# Fitting a helical minibinder to a ferritin/DPS domain protein

How can a small protein cover greasy side chains while also satisfying the charged and polar groups around them? That was the problem posed by a site on the ferritin/DPS domain-containing protein of Leptolyngbya ectocarpi, where phenylalanine and leucines lay among arginines, lysine, aspartate and loop serines.

Target sequence: MNGIKSMSNLSTLINGLIRVLASIVVLRAKVRCFIWSLGVSPKSMLKSLLDGDHHLLDHISDDLAEAINKRGGTIPCHYSQLLKLSSISEEEPSITAPKSVMDQLLADHQQVVRDLDFLIILLQQDNDQPIERLLQNLLERVNSGMLNLNQAISILNIQ

Starting minibinder, 64 residues: VEETPAERAFNEAKREYRRLGREHDRLGGRASPELLERLEEAARRFFVTTAEFVEELQEEERRR

Predicted structure:
């Protein structure tokens, strides 16, 4: 009998999924931009870990979009709208140190995990197993990406 | 360019939700039950304002 339980309608779910999608799109772009900033880096393991995370985020965004579409939602496809909706900020400091960028990317993944956790809590009252399974799967995959980032940070610290 | 009331409410809710989330993560197991409750309330408000803001954005698209 709290606010989360009363927000079980389909429209609330779709809007929550849209916001998570917006956040994933922004986060994916930030990861890719960092990969580009590495240039012709000899650190093939670092690049491989970052590519892996980018690949995971790409697939997550496709799965979210499919779930939204199947439920009659309309995905905003203007980047300006996605940036406004995203819980991931481009307001990061003007920093270029690889470790500082990686720490920010890790914090951004933690924000997505928080978003998914609260969305799952919102839906626990609905007994909607397909959506709950999707969100749990997405949560596991974001956590896997965070493992990739932690490994990448370890590589940077050795160098 | 002026924020609408819906966008302003959304941005205020997002800012508070993110702030409390970072504080909760920083404290880890030392986070108080009061902080978690405040974070949960901020999350609920963020979800509510998201719905209003998304609707506004979709209405703007239909007018264009």
């Amino acid at each position: 009998m709290n606010g989360i339980k009363s927000m079980s309608n389909l429209s609330t779910l779709i809007n929550g999924l849209i916001r998570v999608l917006a956040s994933i799109v922004v986060l994916r772009a930030k990861v890719r931009c960092f990969i580009w900033s590495l240039g012709v880096s000899p650190k093939s393991m670092l690049k491989s870990l970052l590519d892996g995370d980018h690949h995971l985020l790409d697939h997550i965004s496709d799965d979210l979009a499919e779930a939204i579409n199947k439920r009659g939602g309309t995905i905003p496809c203007h980047y300006s709208q996605l940036l406004k909706l995203s819980s991931i900020s481009e307001e990061e400091p003007s920093i270029t140190a690889p470790k500082s960028v990686m720490d920010q990317l890790l914090a951004d993944h933690q924000q997505v995990v928080r978003d998914l956790d609260f969305l799952i809590i919102l839906l626990q009252q609905d007994n909607d197993q397909p959506i709950e399974r999707l969100l749990q799967n997405l949560l596991e995959r974001v956590n896997s990406g965070m493992l990739n980032l932690n490994q990448a940070i370890s590589i940077l610290n050795i160098q | 360019v002026e924020e609408t009331p819906a966008e302003r409410a959304f941005n205020e809710a997002k800012r508070e939700y993110r702030r409390l989330g970072r504080e909760h993560d920083r404290l880890g197991g030392r986070a108080s039950p009061e902080l978690l409750e405040r974070l949960e309330e901020a999350a609920r408000r963020f979800f509510v304002t998201t719905a209003e803001f998304v609707e506004e954005l979709q209405e703007e698209e239909r007018r264009r």

Every structure and every verdict on binding here came from computation, not experiment.

The binder met the site with two helices. Helix 1 made mostly polar contacts, while helix 2 laid hydrophobic side chains against target Leu85, Phe118 and their neighbours. Each mutant was built from, and compared with, the best design so far, called the current lead. Target residues are labelled as such; all others belong to the binder.

## 1. Ala51 and Glu61

Methionine in place of Ala51, with arginine in place of Glu61, was predicted to bind far worse. On helix 2, Ala51 had grazed target Asn15, and Glu61 had hydrogen-bonded to target His78. The mutant could not be placed reliably on the target, so crowding by methionine and the charge reversal at 61 remained only possible explanations.

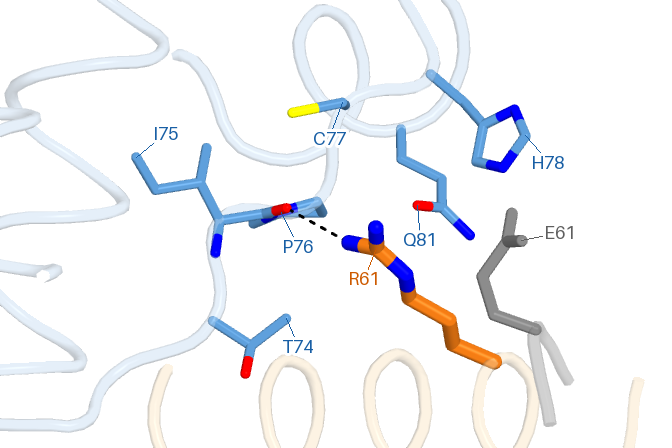
Arginine in place of Glu61 near target His78 and Gln81, with the old side chain gray, the new one orange and target residues blue. Only one of the repeated predictions is pictured each time, with dashes for its possible hydrogen bonds; a bond that most other predictions lack is treated as absent in the text.

## 2. Arg18 and Glu40

Alanine in place of Arg18 and tyrosine in place of Glu40 were predicted to impair binding. Tyr40 kept the glutamate's contact with target Phe118 and added target Ile121. Alanine, however, could not replace the arginine's hydrogen bond to the backbone of target Ser87, and the Gly21 backbone lost its bond to target Arg114. These helix 1 losses may have outweighed the extra packing.

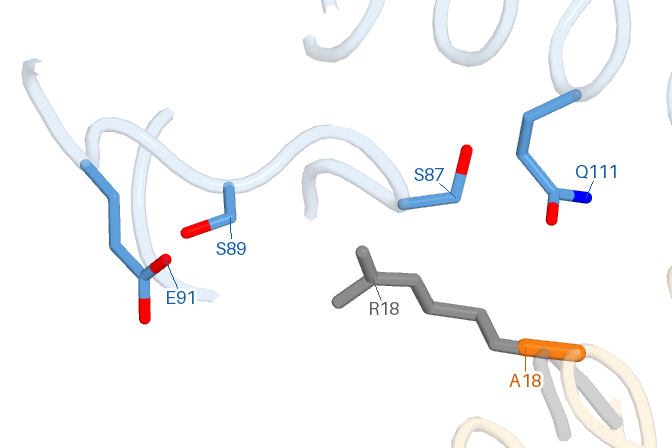
Alanine in place of Arg18, with target Ser87 and Gln111.

## 3. Ala43 and Gln58

Tyrosine in place of Ala43, with histidine in place of Gln58, was predicted to be neutral. Tyr43 lay against target Phe118 as alanine had, and also reached target Leu122 and hydrogen-bonded to target Arg19. His58 preserved the bond to the backbone of target Thr74. Val54 lost its packing against target Leu85, perhaps offsetting the additions, and the starting design remained the current lead.

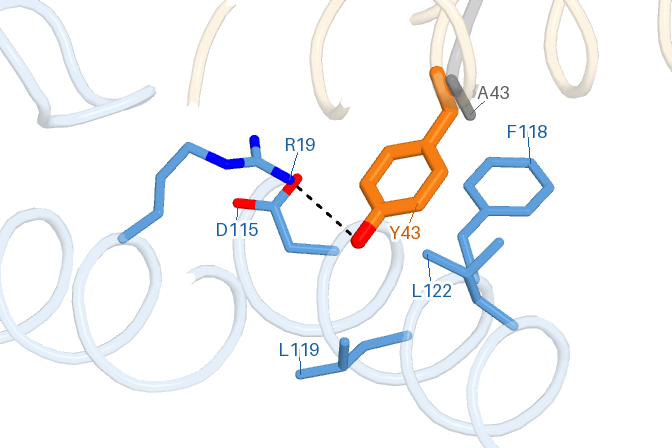
Tyrosine in place of Ala43, with target Arg19, Phe118 and Leu122.

## 4. Leu39 and Ala51

Isoleucine in place of Leu39 and glycine in place of Ala51 gave a predicted loss. The contacts did not explain it: residue 39 still rested on target Phe118, and residue 51 still brushed target Asn15. Both newcomers, especially glycine, favor helices less than the residues they replaced, which might have mattered within helix 2.

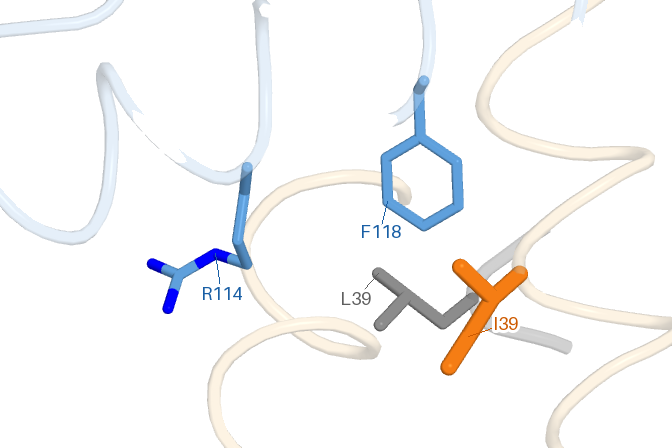
Isoleucine in place of Leu39, with target Arg114 and Phe118.

## 5. Glu40 and Phe47

Tyrosine in place of Glu40, with leucine in place of Phe47, was predicted to bind far better, and both mutations were carried forward. Tyr40 again extended from target Phe118 to target Ile121. Phe47 had leaned on target Arg19, Phe118 and Leu119, whereas Leu47 nestled among target Thr12, Leu119 and Leu122.

Nearby, Arg44 gained contact with target Leu122, and the Phe46 backbone formed a hydrogen bond to target Arg19. The smaller leucine may have let helix 2 seat more comfortably. Tyr40 had not been enough in mutant 2, but neither mutation was tested alone.

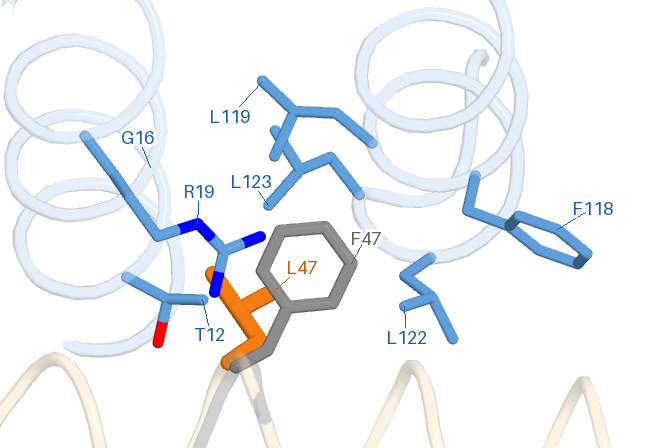
Leucine in place of Phe47, with target Thr12, Leu119 and Leu122.

## 6. Arg18 and Leu47

Tyrosine in place of Arg18 and phenylalanine in place of Leu47 were predicted to be severely damaging. The pair removed the arginine that bonded to the backbone of target Ser87 and the leucine lodged against target Leu119 and Leu122. No trustworthy bound arrangement emerged, so the contacts of the new rings were unknown.

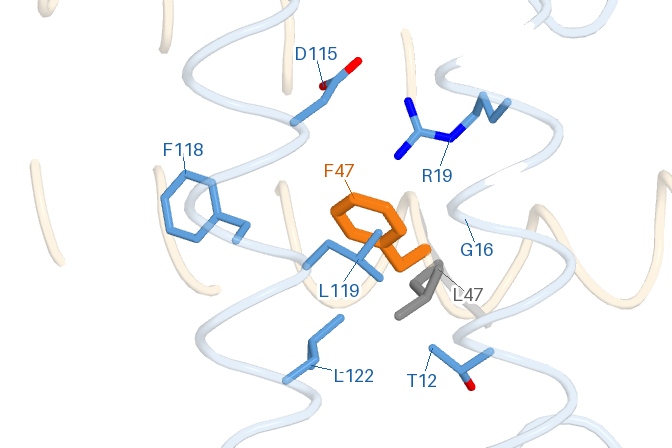
Phenylalanine in place of Leu47, with target Arg19, Phe118 and Leu119.

## 7. Glu7 and Lys14

With aspartate in place of Glu7 and tyrosine in place of Lys14, the predicted loss was large. In the current lead, Glu7 only skimmed target Lys84, while Lys14 hydrogen-bonded to the backbone of target Lys84 and Ser86. Lysine's flexible, charged tip suits backbone carbonyls, making its removal the likelier cause, although the mutant's placement was too uncertain to check this.

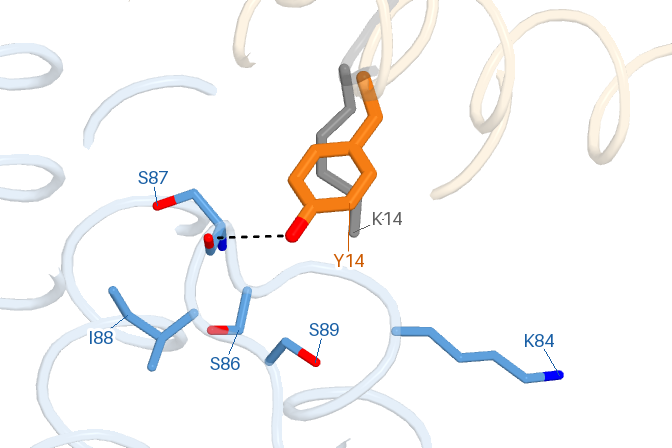
Tyrosine in place of Lys14, with target Lys84 and Ser86.

## 8. Arg44 and Leu47

Aspartate in place of Arg44, together with arginine in place of Leu47, was predicted to be deleterious. Arg44 had rested on target Leu122, but the short aspartate found no lasting partner. Arg47 still met target Thr12 and Leu122, yet left target Leu119 and brought a charge to a largely hydrophobic patch, probably a poor exchange. Hydrogen bonds from the Phe46 backbone to target Arg19 and from Gln58 to target Thr74 also disappeared.

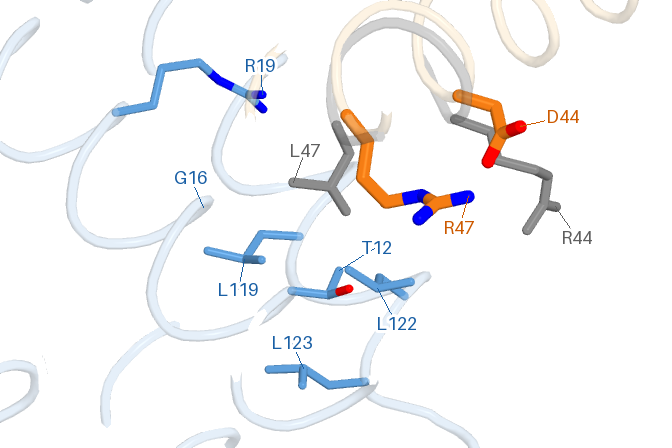
Arginine in place of Leu47 and aspartate in place of Arg44, with target Thr12, Leu119 and Leu122.

## 9. Asn11 and Asp25

The mutant with serine in place of Asn11 and asparagine in place of Asp25 was predicted to bind worse. Position 11 gave up only a faint contact with target Lys84. Further along helix 1, the salt bridge from Asp25 to target Arg114 became a hydrogen bond from a neutral amide. Since asparagine and aspartate are similar in shape, the missing charge was a plausible cause.

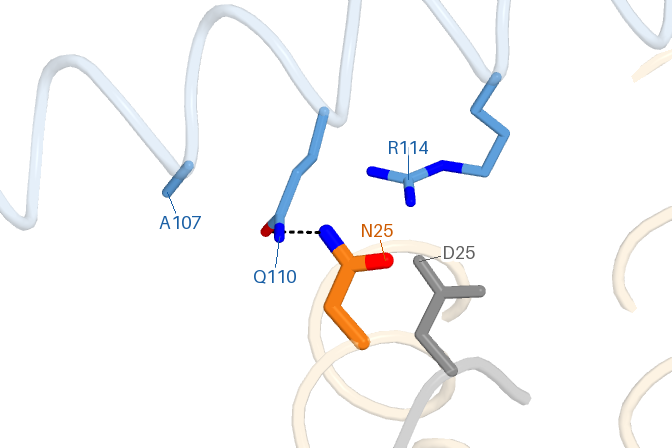
Asparagine in place of Asp25, with target Gln110 and Arg114.

## 10. Glu7 and Leu47

Leucine in place of Glu7 and valine in place of Leu47 were predicted to impair binding greatly. Leu7 made fuller contact with target Lys84 than glutamate had. Val47 kept target Leu122 but lost target Thr12 and Leu119, and the same hydrogen bonds vanished as in mutant 8. Valine was perhaps too short for this patch, despite being hydrophobic.

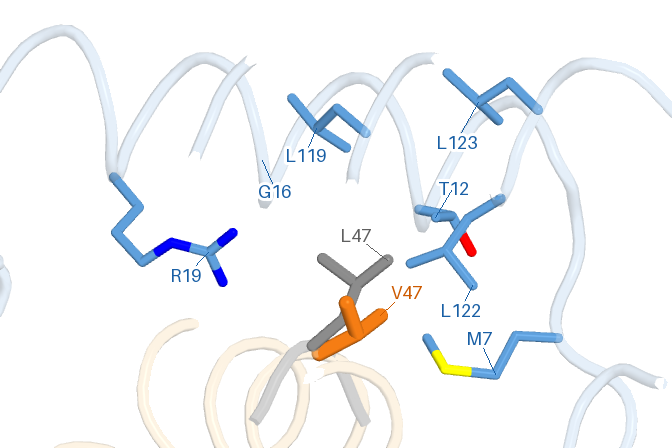
Valine in place of Leu47, with target Thr12, Leu119 and Leu122.

## 11. Phe46 and Gln58

Leucine in place of Phe46, with asparagine in place of Gln58, brought a predicted loss. Leu46 still lay along target Arg19, but that arginine's hydrogen bonds to the residue 46 backbone and to Thr50 were gone. Asn58, a methylene shorter than glutamine, no longer bonded to the backbone of target Thr74. Either change could have loosened helix 2.

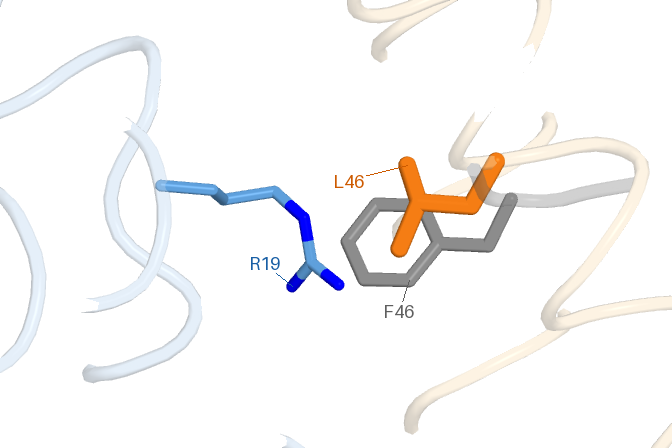
Leucine in place of Phe46, with target Arg19.

## 12. Tyr40 and Leu57

Threonine in place of Tyr40 and glutamine in place of Leu57 were predicted to be tolerated, with no real change, and were not kept. Thr40 held on to target Phe118 but not target Ile121. Gln57 only grazed target Gln81 and Leu85, where leucine had sat closely. New contacts, including a hydrogen bond from Glu61 to target Gln81, may have compensated.

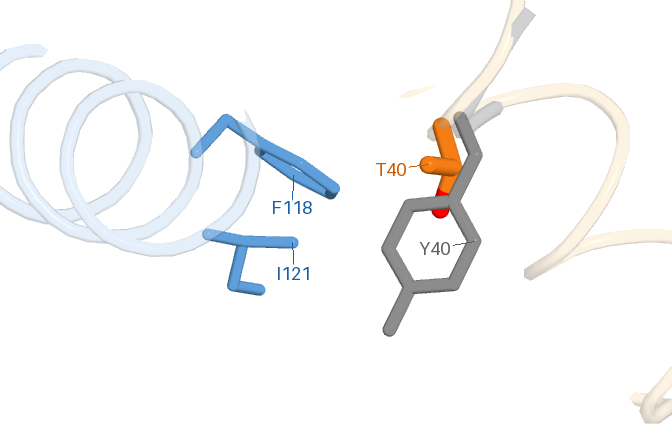
Threonine in place of Tyr40, with target Phe118 and Ile121.

## 13. Phe46 and Leu57

Leucine in place of Phe46, with isoleucine in place of Leu57, was predicted to be neutral, leaving the current lead unchanged. Ile57 preserved the packing against target Gln81 and Leu85, while residue 46 again lost its backbone bond to target Arg19. Because Leu46 was tolerated here, Asn58 became the stronger suspect in mutant 11.

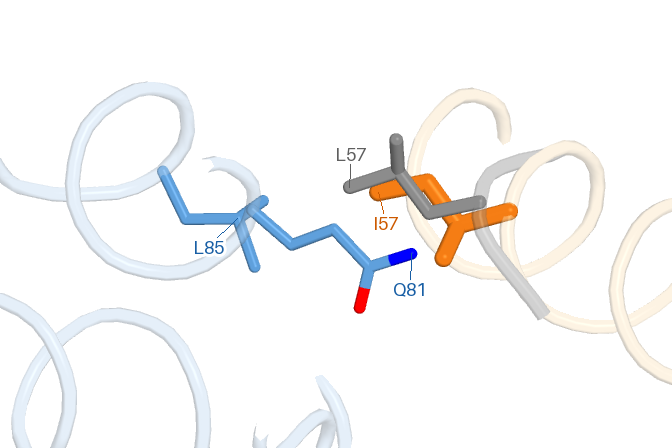
Isoleucine in place of Leu57, with target Gln81 and Leu85.

## 14. Phe46 and Glu61

Tyrosine in place of Phe46 and asparagine in place of Glu61 were predicted to improve binding, and this mutant became the current lead. Tyr46 retained the packing and backbone bond with target Arg19, while its hydroxyl added a hydrogen bond to target Ser87. Position 61 switched its hydrogen bond from target His78 to target Gln81. The ring seemed well placed to carry a polar group toward the loop, though the credit belonged to the pair.

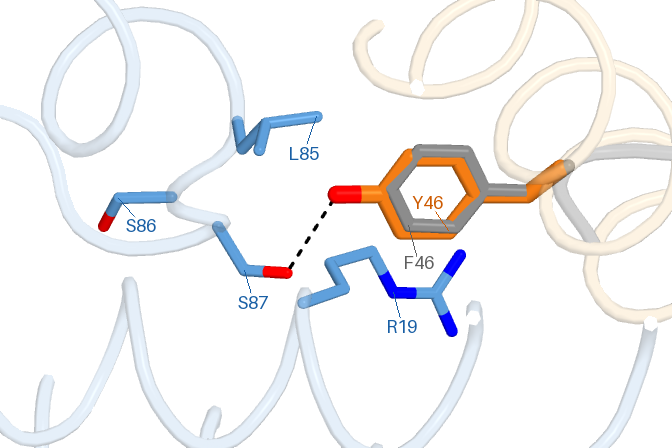
Tyrosine in place of Phe46, with target Arg19 and Ser87.

## 15. Arg18 and His24

Lysine in place of Arg18, with arginine in place of His24, gave a predicted gain, and both joined the current lead. Lys18 maintained the bond to the backbone of target Ser87 and also settled against target Gln111. Arg24 lightly touched target Arg114 and Phe118, where histidine had made no lasting contact. Helix 1 may have fitted more closely, but these small changes did not reveal which mutation mattered.

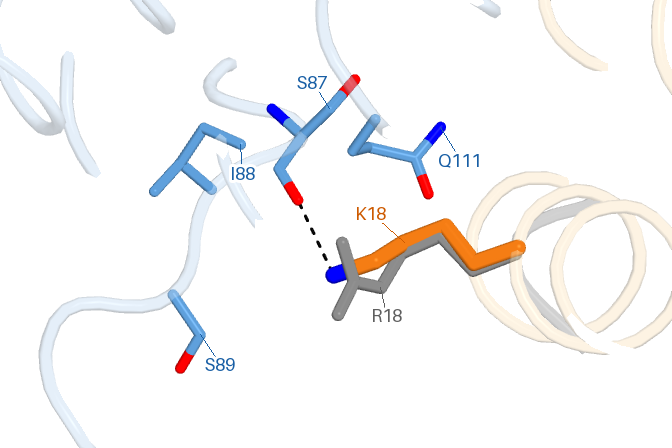
Lysine in place of Arg18, with target Ser87 and Gln111.

## 16. Arg24 and Ala51

With phenylalanine in place of Arg24 and serine in place of Ala51, predicted binding was about the same, and neither was retained. Phe24 lost the arginine's light contacts. Ser51 hydrogen-bonded to target Asn15, against which alanine had by now been resting, while the Tyr46 backbone lost its bond to target Arg19. These changes may have balanced.

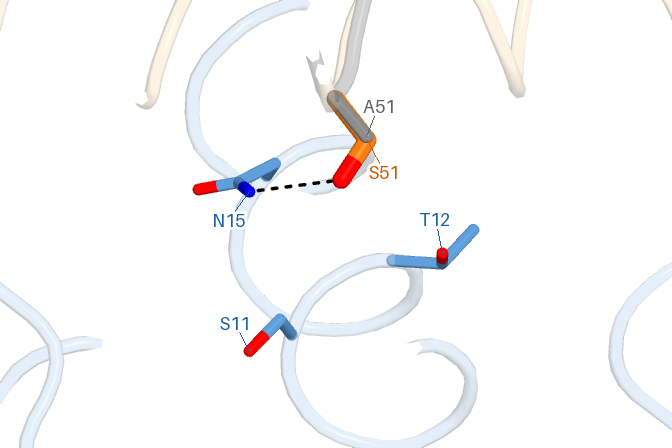
Serine in place of Ala51, with target Ser11, Thr12 and Asn15.

## 17. Leu47 and Asn61

Tyrosine in place of Leu47 and glutamine in place of Asn61 were predicted to be damaging. Tyr47 left target Thr12, kept target Leu119 and Leu122, met target Gly16 and hydrogen-bonded to target Arg19. Gln61 traded the bond to target Gln81 for packing against target His78. Elsewhere, Ala51 and Val54 lost packing, and a salt bridge from Glu7 to target Lys84 broke. The larger ring may have won local contacts by displacing the rest of the binder.

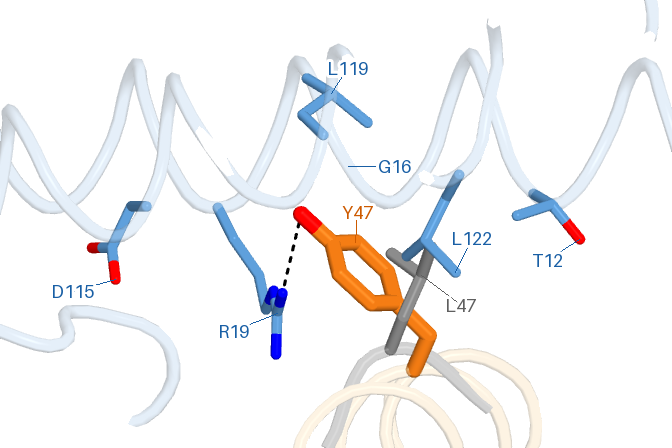
Tyrosine in place of Leu47, with target Gly16, Arg19, Leu119 and Leu122.

## 18. Lys14 and Thr50

Leucine in place of Lys14, with tyrosine in place of Thr50, was predicted to bind far worse. Leu14 touched target Ser87, but its hydrocarbon side chain could not hydrogen-bond to the backbone of target Lys84 and Ser86. Tyr50 reached target Leu85 while forfeiting threonine's bond to target Arg19. Tyr17 and Leu39 also came away from target Phe118. As in mutant 7, removing Lys14 accompanied a large predicted loss, though never as the only mutation.

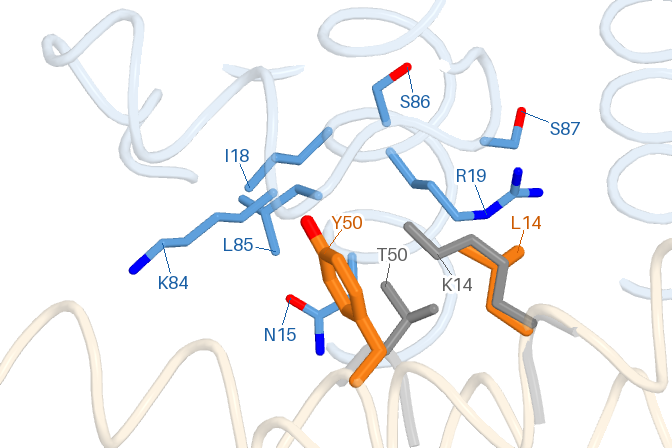
Tyrosine in place of Thr50 and leucine in place of Lys14, with target Arg19, Lys84, Leu85 and Ser86.

## 19. Asp25 and Leu57

Glutamine in place of Asp25 and alanine in place of Leu57 were predicted to be deleterious. Gln25 replaced the salt bridge with hydrogen bonds to target Gln110 and Arg114, echoing the charge loss in mutant 9. Ala57 lost target Leu85 and scarcely reached target Gln81. Both the weaker charge attraction and the thinner packing could have contributed.

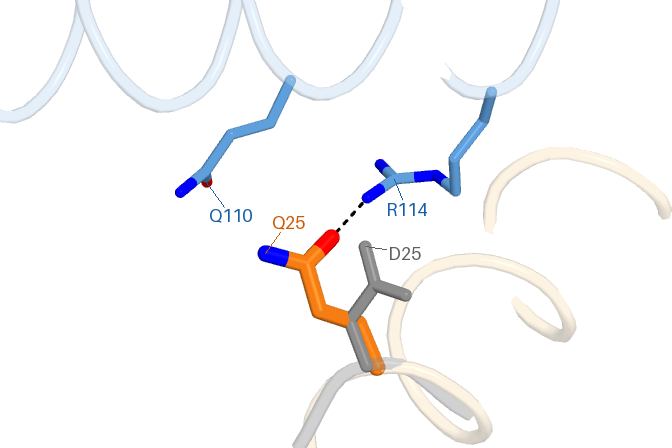
Glutamine in place of Asp25, with target Gln110 and Arg114.

## What this target wants from a binder

The best design overall was mutant 15, which had a confidently modelled interface and was predicted to bind far better than the start. It carried the new residues Lys18, Arg24, Tyr40, Tyr46, Leu47 and Asn61.

Final sequence: VEETPAERAFNEAKREYKRLGRERDRLGGRASPELLERLYEAARRYLVTTAEFVEELQEENRRR

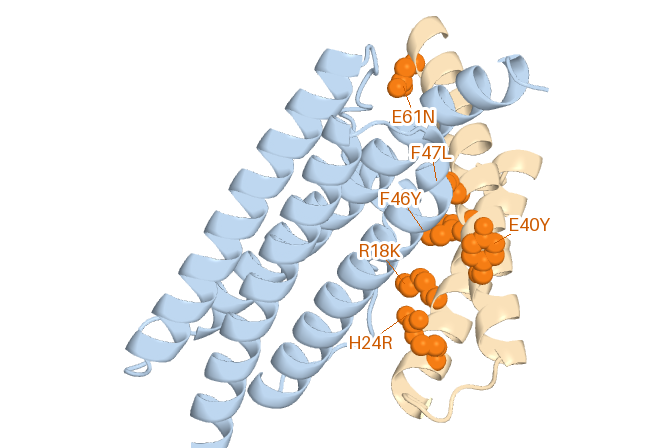
The final complex, with the target pale blue, the binder pale orange and side chains that differ from the start as orange spheres.

Because mutations came in pairs, preferences at single positions are inferences. On helix 1, the predictions favored lysine at 14 and lysine or arginine at 18 to bond with the backbone of target Lys84, Ser86 and Ser87, plus a negative charge at 25 facing target Arg114.

On helix 2, they favored leucine at 47 against target Thr12, Leu119 and Leu122, and tyrosine at 46 between target Arg19 and Ser87, accompanied by asparagine at 61. Threonine suited 50, alanine or serine suited 51, and 58 appeared to need a hydrogen-bonding side chain long enough to reach target Thr74. Positions 40 and 57 allowed more variety. Phe10, Tyr17, Phe53 and Val54 helped cover target Leu85 and Phe118 but were never varied.

The predictions argued against removing Lys14, neutralizing Asp25, shortening Gln58, or putting an aromatic, charged or smaller residue at 47. Above all, they favored side chains that fitted the hydrophobic patches while leaving the surrounding polar contacts intact.